The starting design was a nanobody with no well-defined resting place on its target, a CHAD domain-containing protein from Aeromonas. All structures and binding effects described here were computed, and none was measured. Residues are numbered sequentially along each chain, not by an antibody scheme. Each design was made from, and compared with, the best so far, called the reference.

Target: MEHERDVILAFSQATVHLRQGADEEAVHGYRIAGRRVLSLLALWRPLIYEPRLERQLASAIKALSALRDAQVHALHFGDKAGTQSAVPVPELESALLAWWLRREEWGRQPQLARFYAMSLGAGLLERLDVDGPLALRQWHALRLAVKAGRYGVELLVSQGDAPLGWLAELCEWQELLGQLQDRRQWRRRLALEGELGTADKLATQLTQRQRQLERRRPVLRELAVRMAQRGG

Starting nanobody: QVQLVESGGGLVQPGGSLRLSCVDSRSISNVYTMNWYRQAPGKERELVAALFNKGLTNYADSVKGRFTISRDNAKNTVYLQMRDLKPEDTAVYYCNLVRASSGGGGPWGQGTQVTVSS

Predicted structure:
Amino acid sequence: MEHERDVILAFSQATVHLRQGADEEAVHGYRIAGRRVLSLLALWRPLIYEPRLERQLASAIKALSALRDAQVHALHFGDKAGTQSAVPVPELESALLAWWLRREEWGRQPQLARFYAMSLGAGLLERLDVDGPLALRQWHALRLAVKAGRYGVELLVSQGDAPLGWLAELCEWQELLGQLQDRRQWRRRLALEGELGTADKLATQLTQRQRQLERRRPVLRELAVRMAQRGG
Amino acid sequence: QVQLVESGGGLVQPGGSLRLSCVDSRSISNVYTMNWYRQAPGKERELVAALFNKGLTNYADSVKGRFTISRDNAKNTVYLQMRDLKPEDTAVYYCNLVRASSGGGGPWGQGTQVTVSS
Repeated sequence: MEHERDVILAFSQATVHLRQGADEEAVHGYRIAGRRVLSLLALWRPLIYEPRLERQLASAIKALSALRDAQVHALHFGDKAGTQSAVPVPELESALLAWWLRREEWGRQPQLARFYAMSLGAGLLERLDVDGPLALRQWHALRLAVKAGRYGVELLVSQGDAPLGWLAELCEWQELLGQLQDRRQWRRRLALEGELGTADKLATQLTQRQRQLERRRPVLRELAVRMAQRGG
Repeated sequence: QVQLVESGGGLVQPGGSLRLSCVDSRSISNVYTMNWYRQAPGKERELVAALFNKGLTNYADSVKGRFTISRDNAKNTVYLQMRDLKPEDTAVYYCNLVRASSGGGGPWGQGTQVTVSS
């Protein structure tokens, strides 16, 4: 059974689950399965370019994140007004089936894995090749690129088209960058709540973590170069 | 009634060169990816070169260093420059111009035959 077919089937199952109810598990599963489909669409983009499908899926994932954030905010502040029991789930099934039929027409195309790896590496390098230390917003942009790269490399590894070590490195970096982002979010929330002394201590910790990550930035850059050279 | 025409193939000796052309009746300035692929008798289609609209190129290992993909937007033409040709390069060559689609693949031409024979 092809792993690409499994990615499509898992998204279909997550879609059914979400339509039955938008609990935390259903929302989480849909977002993960959806990101895996986005990676599959990106892998095939040189031969099958469906930007509307990609945007619809990305928007659906983003809307669920906003919904969860709004639900958590409303619960925290006790606001129950305007809450709906049903979550709109876009109908992407026929577009994904049409996409899959076009994908099957191409058969095996091992050069796509090289193209995709090069694209992921280039995306990382664009965010890493900045003169001087990265600002916090640049570290956040890099975190998003690492997350996208992790899902892309996960797909490539599952097909035997990338080394498992690439996935391990990206997972490690995803965790490190997540820890930085967590402290950035905590500082911002504490400042908004008036806890300025604690927020100042977090600002000092953020600076220390940024310096630690700067010392390691060349390691991630070496991975990005290896990924880009695999395509070329 | 879109037409895509490949040309420039022929018979050539090993070590020789050919330049293939692919002409589309529509503008190629908005094409996302320009591809060349080939099919020899009894073999599956092989993607040999890709050029993205923003300039990135990629090549199959079997042709890297010998083939170059390029374009001329003013002439709506995509090229495949083939150098140091080998008998293994014998195939029908097709181009494929990938656009944001409303649900279908692009048109396919008849291809152009390349034969490398001593």

## Design 1: positions 32, 33 and 101

The binder's replacements were tyrosine 32 to arginine and threonine 33 to isoleucine in CDR1, and serine 101 to aspartate in CDR3, none with an established contact. With these, predicted binding weakened. The binder remained unsettled, so no contact could explain the decline.

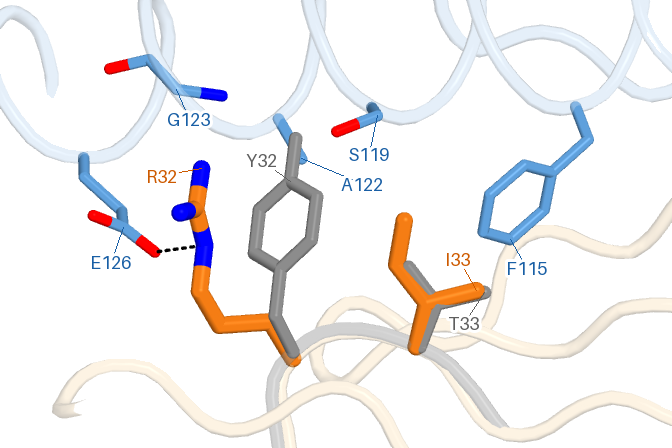
Tyrosine 32 to arginine and threonine 33 to isoleucine near target Phe115, Ser119 and Glu126, with the old binder overlaid on the new pose (old side chains gray, new orange, target residues blue). These views use one predicted model apiece and draw its polar contacts as dashes; the text goes by what most predictions agree on, which may be fewer bonds.

## Design 2: positions 32, 56 and 98

Tyrosine 32 to phenylalanine, leucine 56 to isoleucine and valine 98 to leucine altered each binder loop, again without known partners. Against the reference, they were predicted to leave a poorer binder. These conservative changes produced no reliable pose, and the starting design remained the reference.

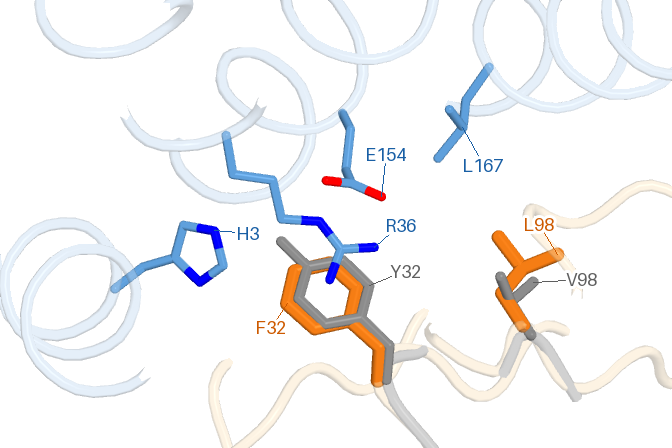
Valine 98 to leucine and tyrosine 32 to phenylalanine near target His3, Arg36, Glu154 and Leu167, with the old binder overlaid on the new pose.

## Design 3: positions 32 and 52

Tyrosine 32 to glutamate and, in CDR2, phenylalanine 52 to asparagine removed two binder aromatics with no defined contacts. Together they pushed predicted binding sharply upward, giving a new reference. A pose emerged, with Glu32 against target Arg45 and Tyr49, and Asn52 against target Phe115. A negative charge plausibly suited the neighbouring arginine, though neither replacement was tested alone.

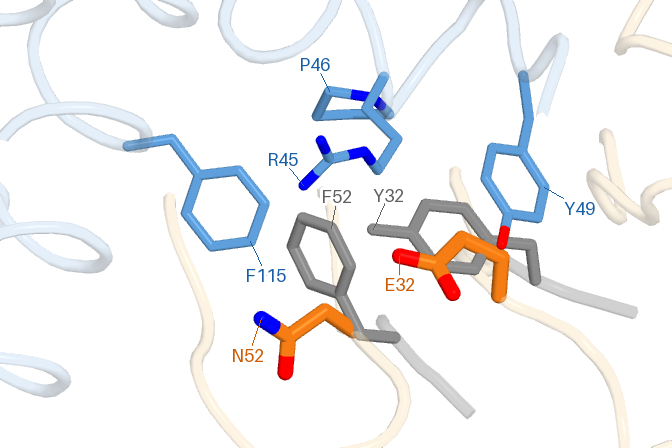
Tyrosine 32 to glutamate and phenylalanine 52 to asparagine, with target Arg45, Pro46, Tyr49 and Phe115.

## Design 4: positions 33, 101 and 104

The replacements were threonine 33 to isoleucine, serine 101 to glycine and glycine 104 to methionine. Thr33 had rested on target Pro46 and Gly104 had grazed target Leu47, while Ser101 lacked a steady partner. Were the binder to adopt them, a loss of binding would be expected.

Ile33 touched target Arg45 and Pro46, Gly101 brushed target Tyr49, and Met104 reached target Glu50 and Arg102. Salt bridges formed to target Glu105 and Glu126, as did a hydrogen bond to target Pro46, but binder Glu32 lost its packing and binder Val98 left target Leu47. This mixed exchange identified no single cause.

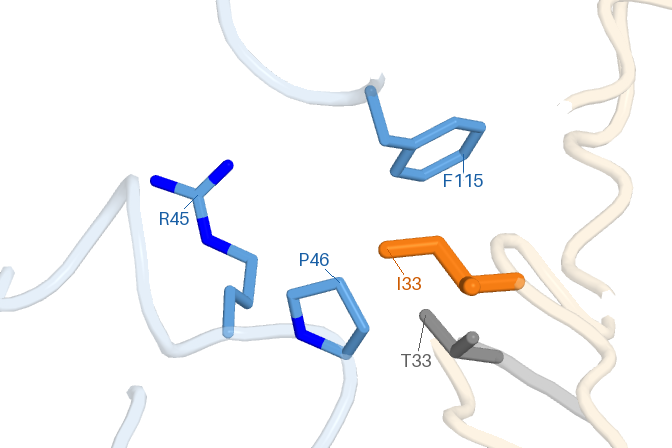
Threonine 33 to isoleucine beside target Arg45, Pro46 and Phe115.

## Design 5: positions 99 and 104

Arginine 99 to methionine and glycine 104 to methionine changed binder residues that had lightly touched target Tyr49 and Leu47, respectively. With both, predicted binding weakened greatly. The pose dissolved, a larger effect than such marginal contacts could explain.

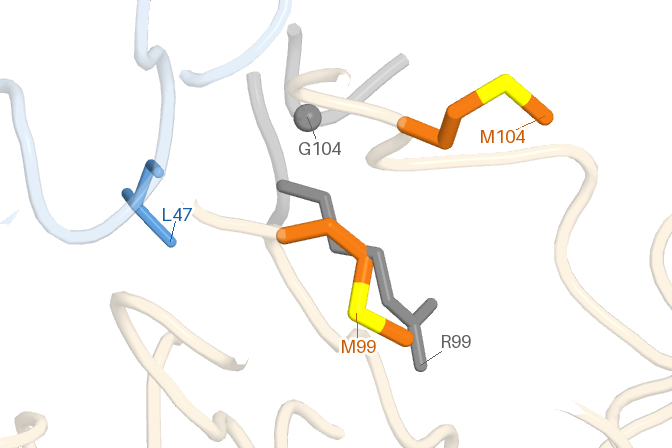
Glycine 104 to methionine and arginine 99 to methionine near target Leu47, overlaid on the reference pose.

## Design 6: positions 33 and 99

Threonine 33 to isoleucine, next to target Pro46, was paired with arginine 99 to methionine, at the edge of target Tyr49. Relative to the reference, the pair was predicted to make a far poorer binder. Again no dependable pose remained. Met99 was common to both collapses, suggesting that this particular reference tolerated it badly.

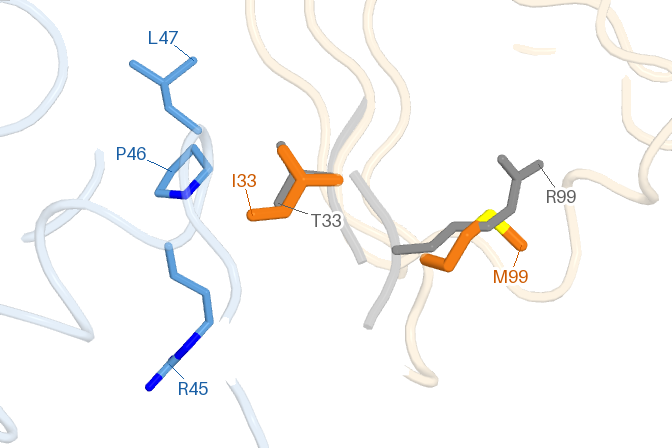
Threonine 33 to isoleucine and arginine 99 to methionine near target Arg45, Pro46 and Leu47, overlaid on the reference pose.

## Design 7: positions 32 and 50

The replacements were glutamate 32 to valine and alanine 50 to tyrosine. Glu32 had lain against target Arg45 and Tyr49, and Ala50 against target Phe115. The combination drove predicted binding steeply downward, and the binder lost its defined placement. Removing the charge, crowding target Phe115 with a large ring, or both could have been responsible.

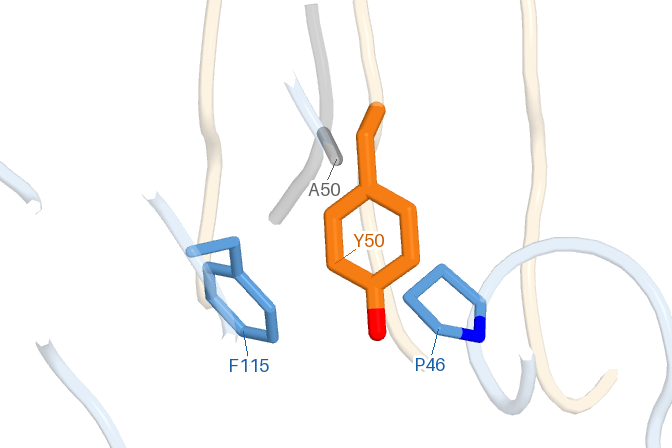
Alanine 50 to tyrosine beside target Pro46 and Phe115.

## Design 8: positions 33 and 58

Threonine 33 to isoleucine, at target Pro46, was combined with asparagine 58 to alanine. Asn58 had contacted target Phe115 and hydrogen-bonded to the backbone of target Gly231. Adopting both was predicted to bring a large improvement in binding, and this design became the reference.

Ile33 spanned target Pro46 and Phe115, while Ala58 kept the Phe115 contact without the hydrogen bond. As in design 4, binder Arg45 and Lys54 formed salt bridges with target Glu105 and Glu126, and binder Asn96 bonded to the backbone of target Pro46. Binder Glu32 lost its packing, and binder Leu56 left target Phe115. Nonpolar groups may have fitted better around that ring, but Ile33 had also appeared in poorer designs and could not be credited alone.

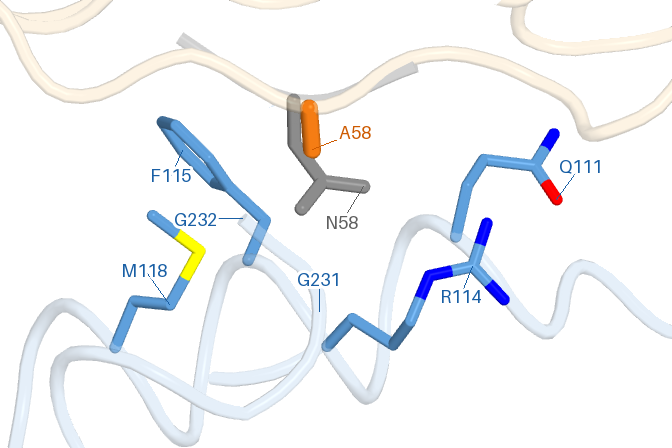
Asparagine 58 to alanine among target Gln111, Arg114, Phe115, Met118 and Gly231.

## Design 9: positions 51, 57 and 59

The binder's CDR2 received leucine 51 to tyrosine, threonine 57 to valine and tyrosine 59 to glutamine. Leu51 had grazed target Phe115, Thr57 had brushed target Phe115, Met118 and Gly232, and Tyr59's backbone had bonded to target Arg114. With these replacements, modelled binding weakened.

Gln59 preserved the backbone bond, but Tyr51 and Val57 made no steady contact. Binder Arg45 gained packing on target Glu105, while binder Ala100 lost a backbone hydrogen bond to target Tyr49, perhaps reflecting a small shift in seating.

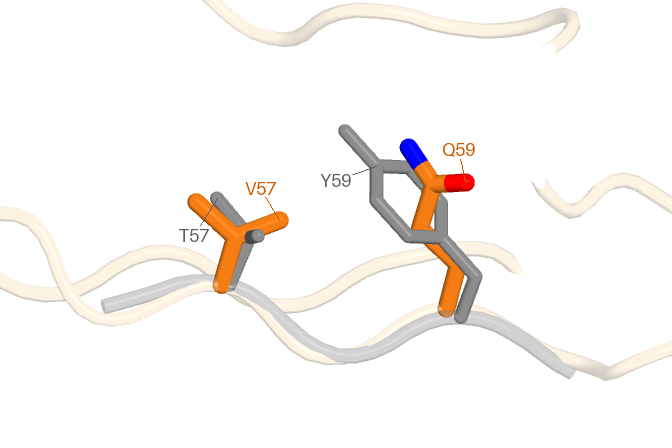
Tyrosine 59 to glutamine and threonine 57 to valine, with no target residue close enough to show.

## Design 10: positions 33 and 51

Isoleucine 33 to leucine altered the binder's contact with target Pro46 and Phe115, and leucine 51 to tyrosine its light touch on Phe115. Against the reference, the prediction was a much poorer binder, with no reliable pose. Isoleucine's branching may have mattered, although Tyr51, shared with design 9, was also suspect.

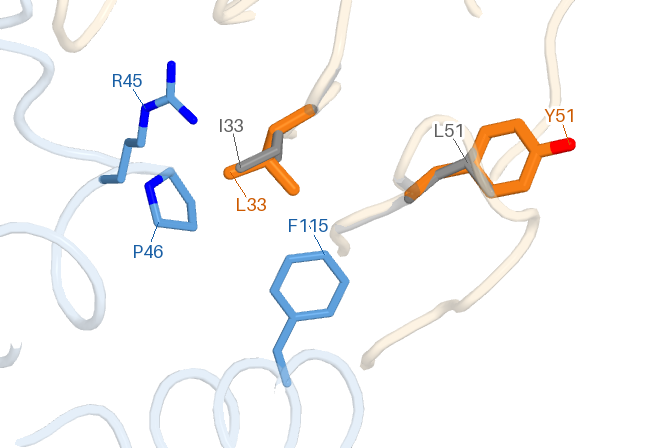
Isoleucine 33 to leucine and leucine 51 to tyrosine near target Arg45, Pro46 and Phe115, overlaid on the reference pose.

## Design 11: positions 58 and 101

The replacements were alanine 58 to leucine, which sat on target Phe115, and serine 101 to alanine, which skimmed target Tyr49. They sent predicted binding far downward. Ala101 kept the faint contact, while Leu58 touched target Gln111 and Arg114 as well as Phe115. The extra contacts probably reflected crowding at a site better suited to a small side chain.

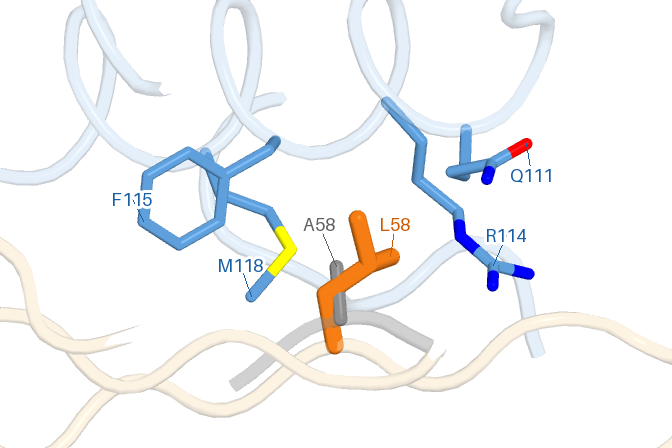
Alanine 58 to leucine against target Gln111, Arg114, Phe115 and Met118.

## Design 12: positions 57, 59 and 101

This design carried threonine 57 to isoleucine, tyrosine 59 to leucine and serine 101 to tyrosine. Thr57 had grazed target Phe115, Met118 and Gly232, and Ser101 target Tyr49, while Tyr59's backbone had bonded to target Arg114. Taking them on was expected to leave binding essentially unchanged, and the reference stood.

Ile57 brushed target Met118, Tyr101 brushed target Pro51 and Arg55, and Leu59 retained the backbone bond. All three side chains appeared peripheral.

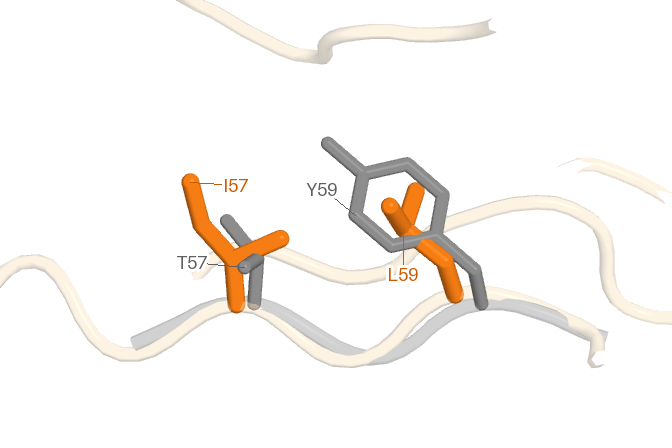
Tyrosine 59 to leucine and threonine 57 to isoleucine, with no target residue within drawing range.

## Design 13: positions 56, 99 and 104

Leucine 56 to valine accompanied arginine 99 to methionine and glycine 104 to methionine. Leu56 had rested on target Met118, Arg99's backbone had bonded to target Tyr49, and Gly104 had grazed that tyrosine. With these replacements, predicted binding improved, and all were carried forward.

Val56 touched both target Phe115 and Met118, while the methionines preserved the earlier contacts. Binder Asn52 gained a hydrogen bond to target Ser119, and binder Lys54 packed against target Ala122. The shorter valine may have let CDR2 settle closer, though it was not tested alone. The same methionines had accompanied collapse in design 5, so their effect apparently depended on the surrounding sequence.

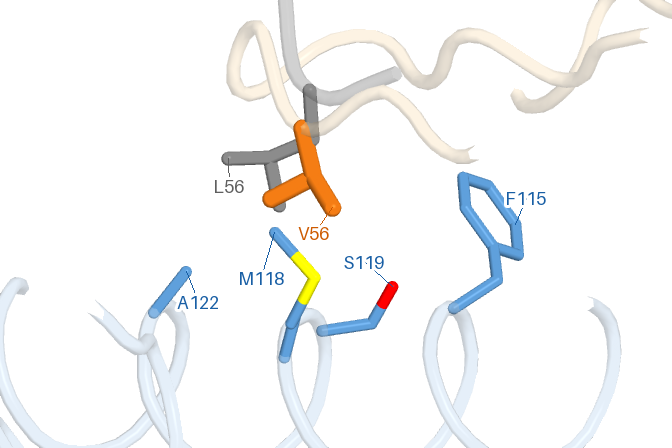
Leucine 56 to valine beside target Phe115, Met118, Ser119 and Ala122.

## Design 14: positions 51 and 100

The replacements were leucine 51 to phenylalanine, at the fringe of target Phe115, and alanine 100 to glycine, which had no steady partner. Against the reference, they were predicted to leave an equivalent binder and were not kept. Phe51 only grazed target Phe115, and Gly100 target Tyr49, consistent with minor roles.

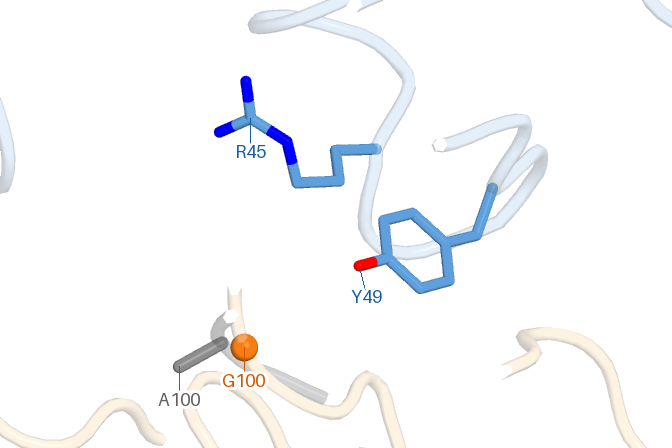
Alanine 100 to glycine near target Arg45 and Tyr49.

## The resulting interface

Design 13 was the best overall, with a confidently modelled interface and far better predicted binding than the start. It carried Glu32, Ile33, Asn52, Val56, Ala58, Met99 and Met104.

Final nanobody: QVQLVESGGGLVQPGGSLRLSCVDSRSISNVEIMNWYRQAPGKERELVAALNNKGVTAYADSVKGRFTISRDNAKNTVYLQMRDLKPEDTAVYYCNLVMASSGMGGPWGQGTQVTVSS

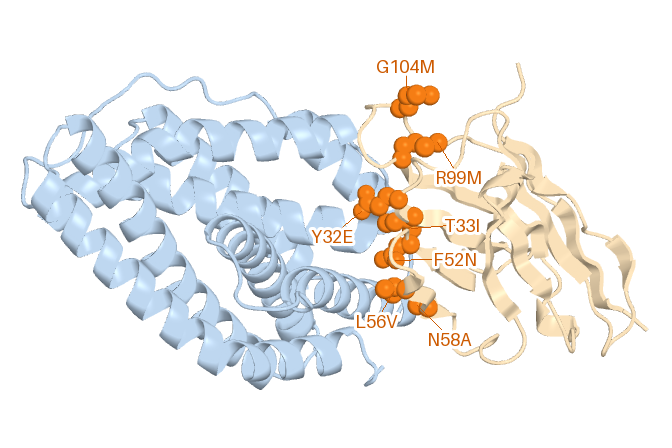
The final complex, with the target pale blue, the binder pale orange and side chains differing from the start as orange spheres.

The predictions favored compact side chains around the target's helical Phe115: binder Ile33, Ala50, Asn52, Val56 and Ala58, with Asn52 also bonding to target Ser119. Complementary charges surrounded this patch, pairing binder Glu32, Arg45, Lys54 and Asp61 with target Arg45, Glu105, Glu126 and Arg114, respectively.

The target's loops provided further anchorage. Binder Asn35 and Asn96 bonded to the backbone of target Pro46, and binder Val98 packed against target Arg45, Pro46 and Tyr49. In the binder's framework, aromatic Tyr37 met target Trp106, and hydrophobic Leu47 met target Leu47, Gln111 and Leu112. Binder positions 59 and 99 bonded through their backbones to target Arg114 and Tyr49.

With the caveat that replacements were always tested in groups, the predictions favored keeping the acid at binder position 32 and isoleucine at 33, while avoiding bulk at 50 and 58 and tyrosine at 51.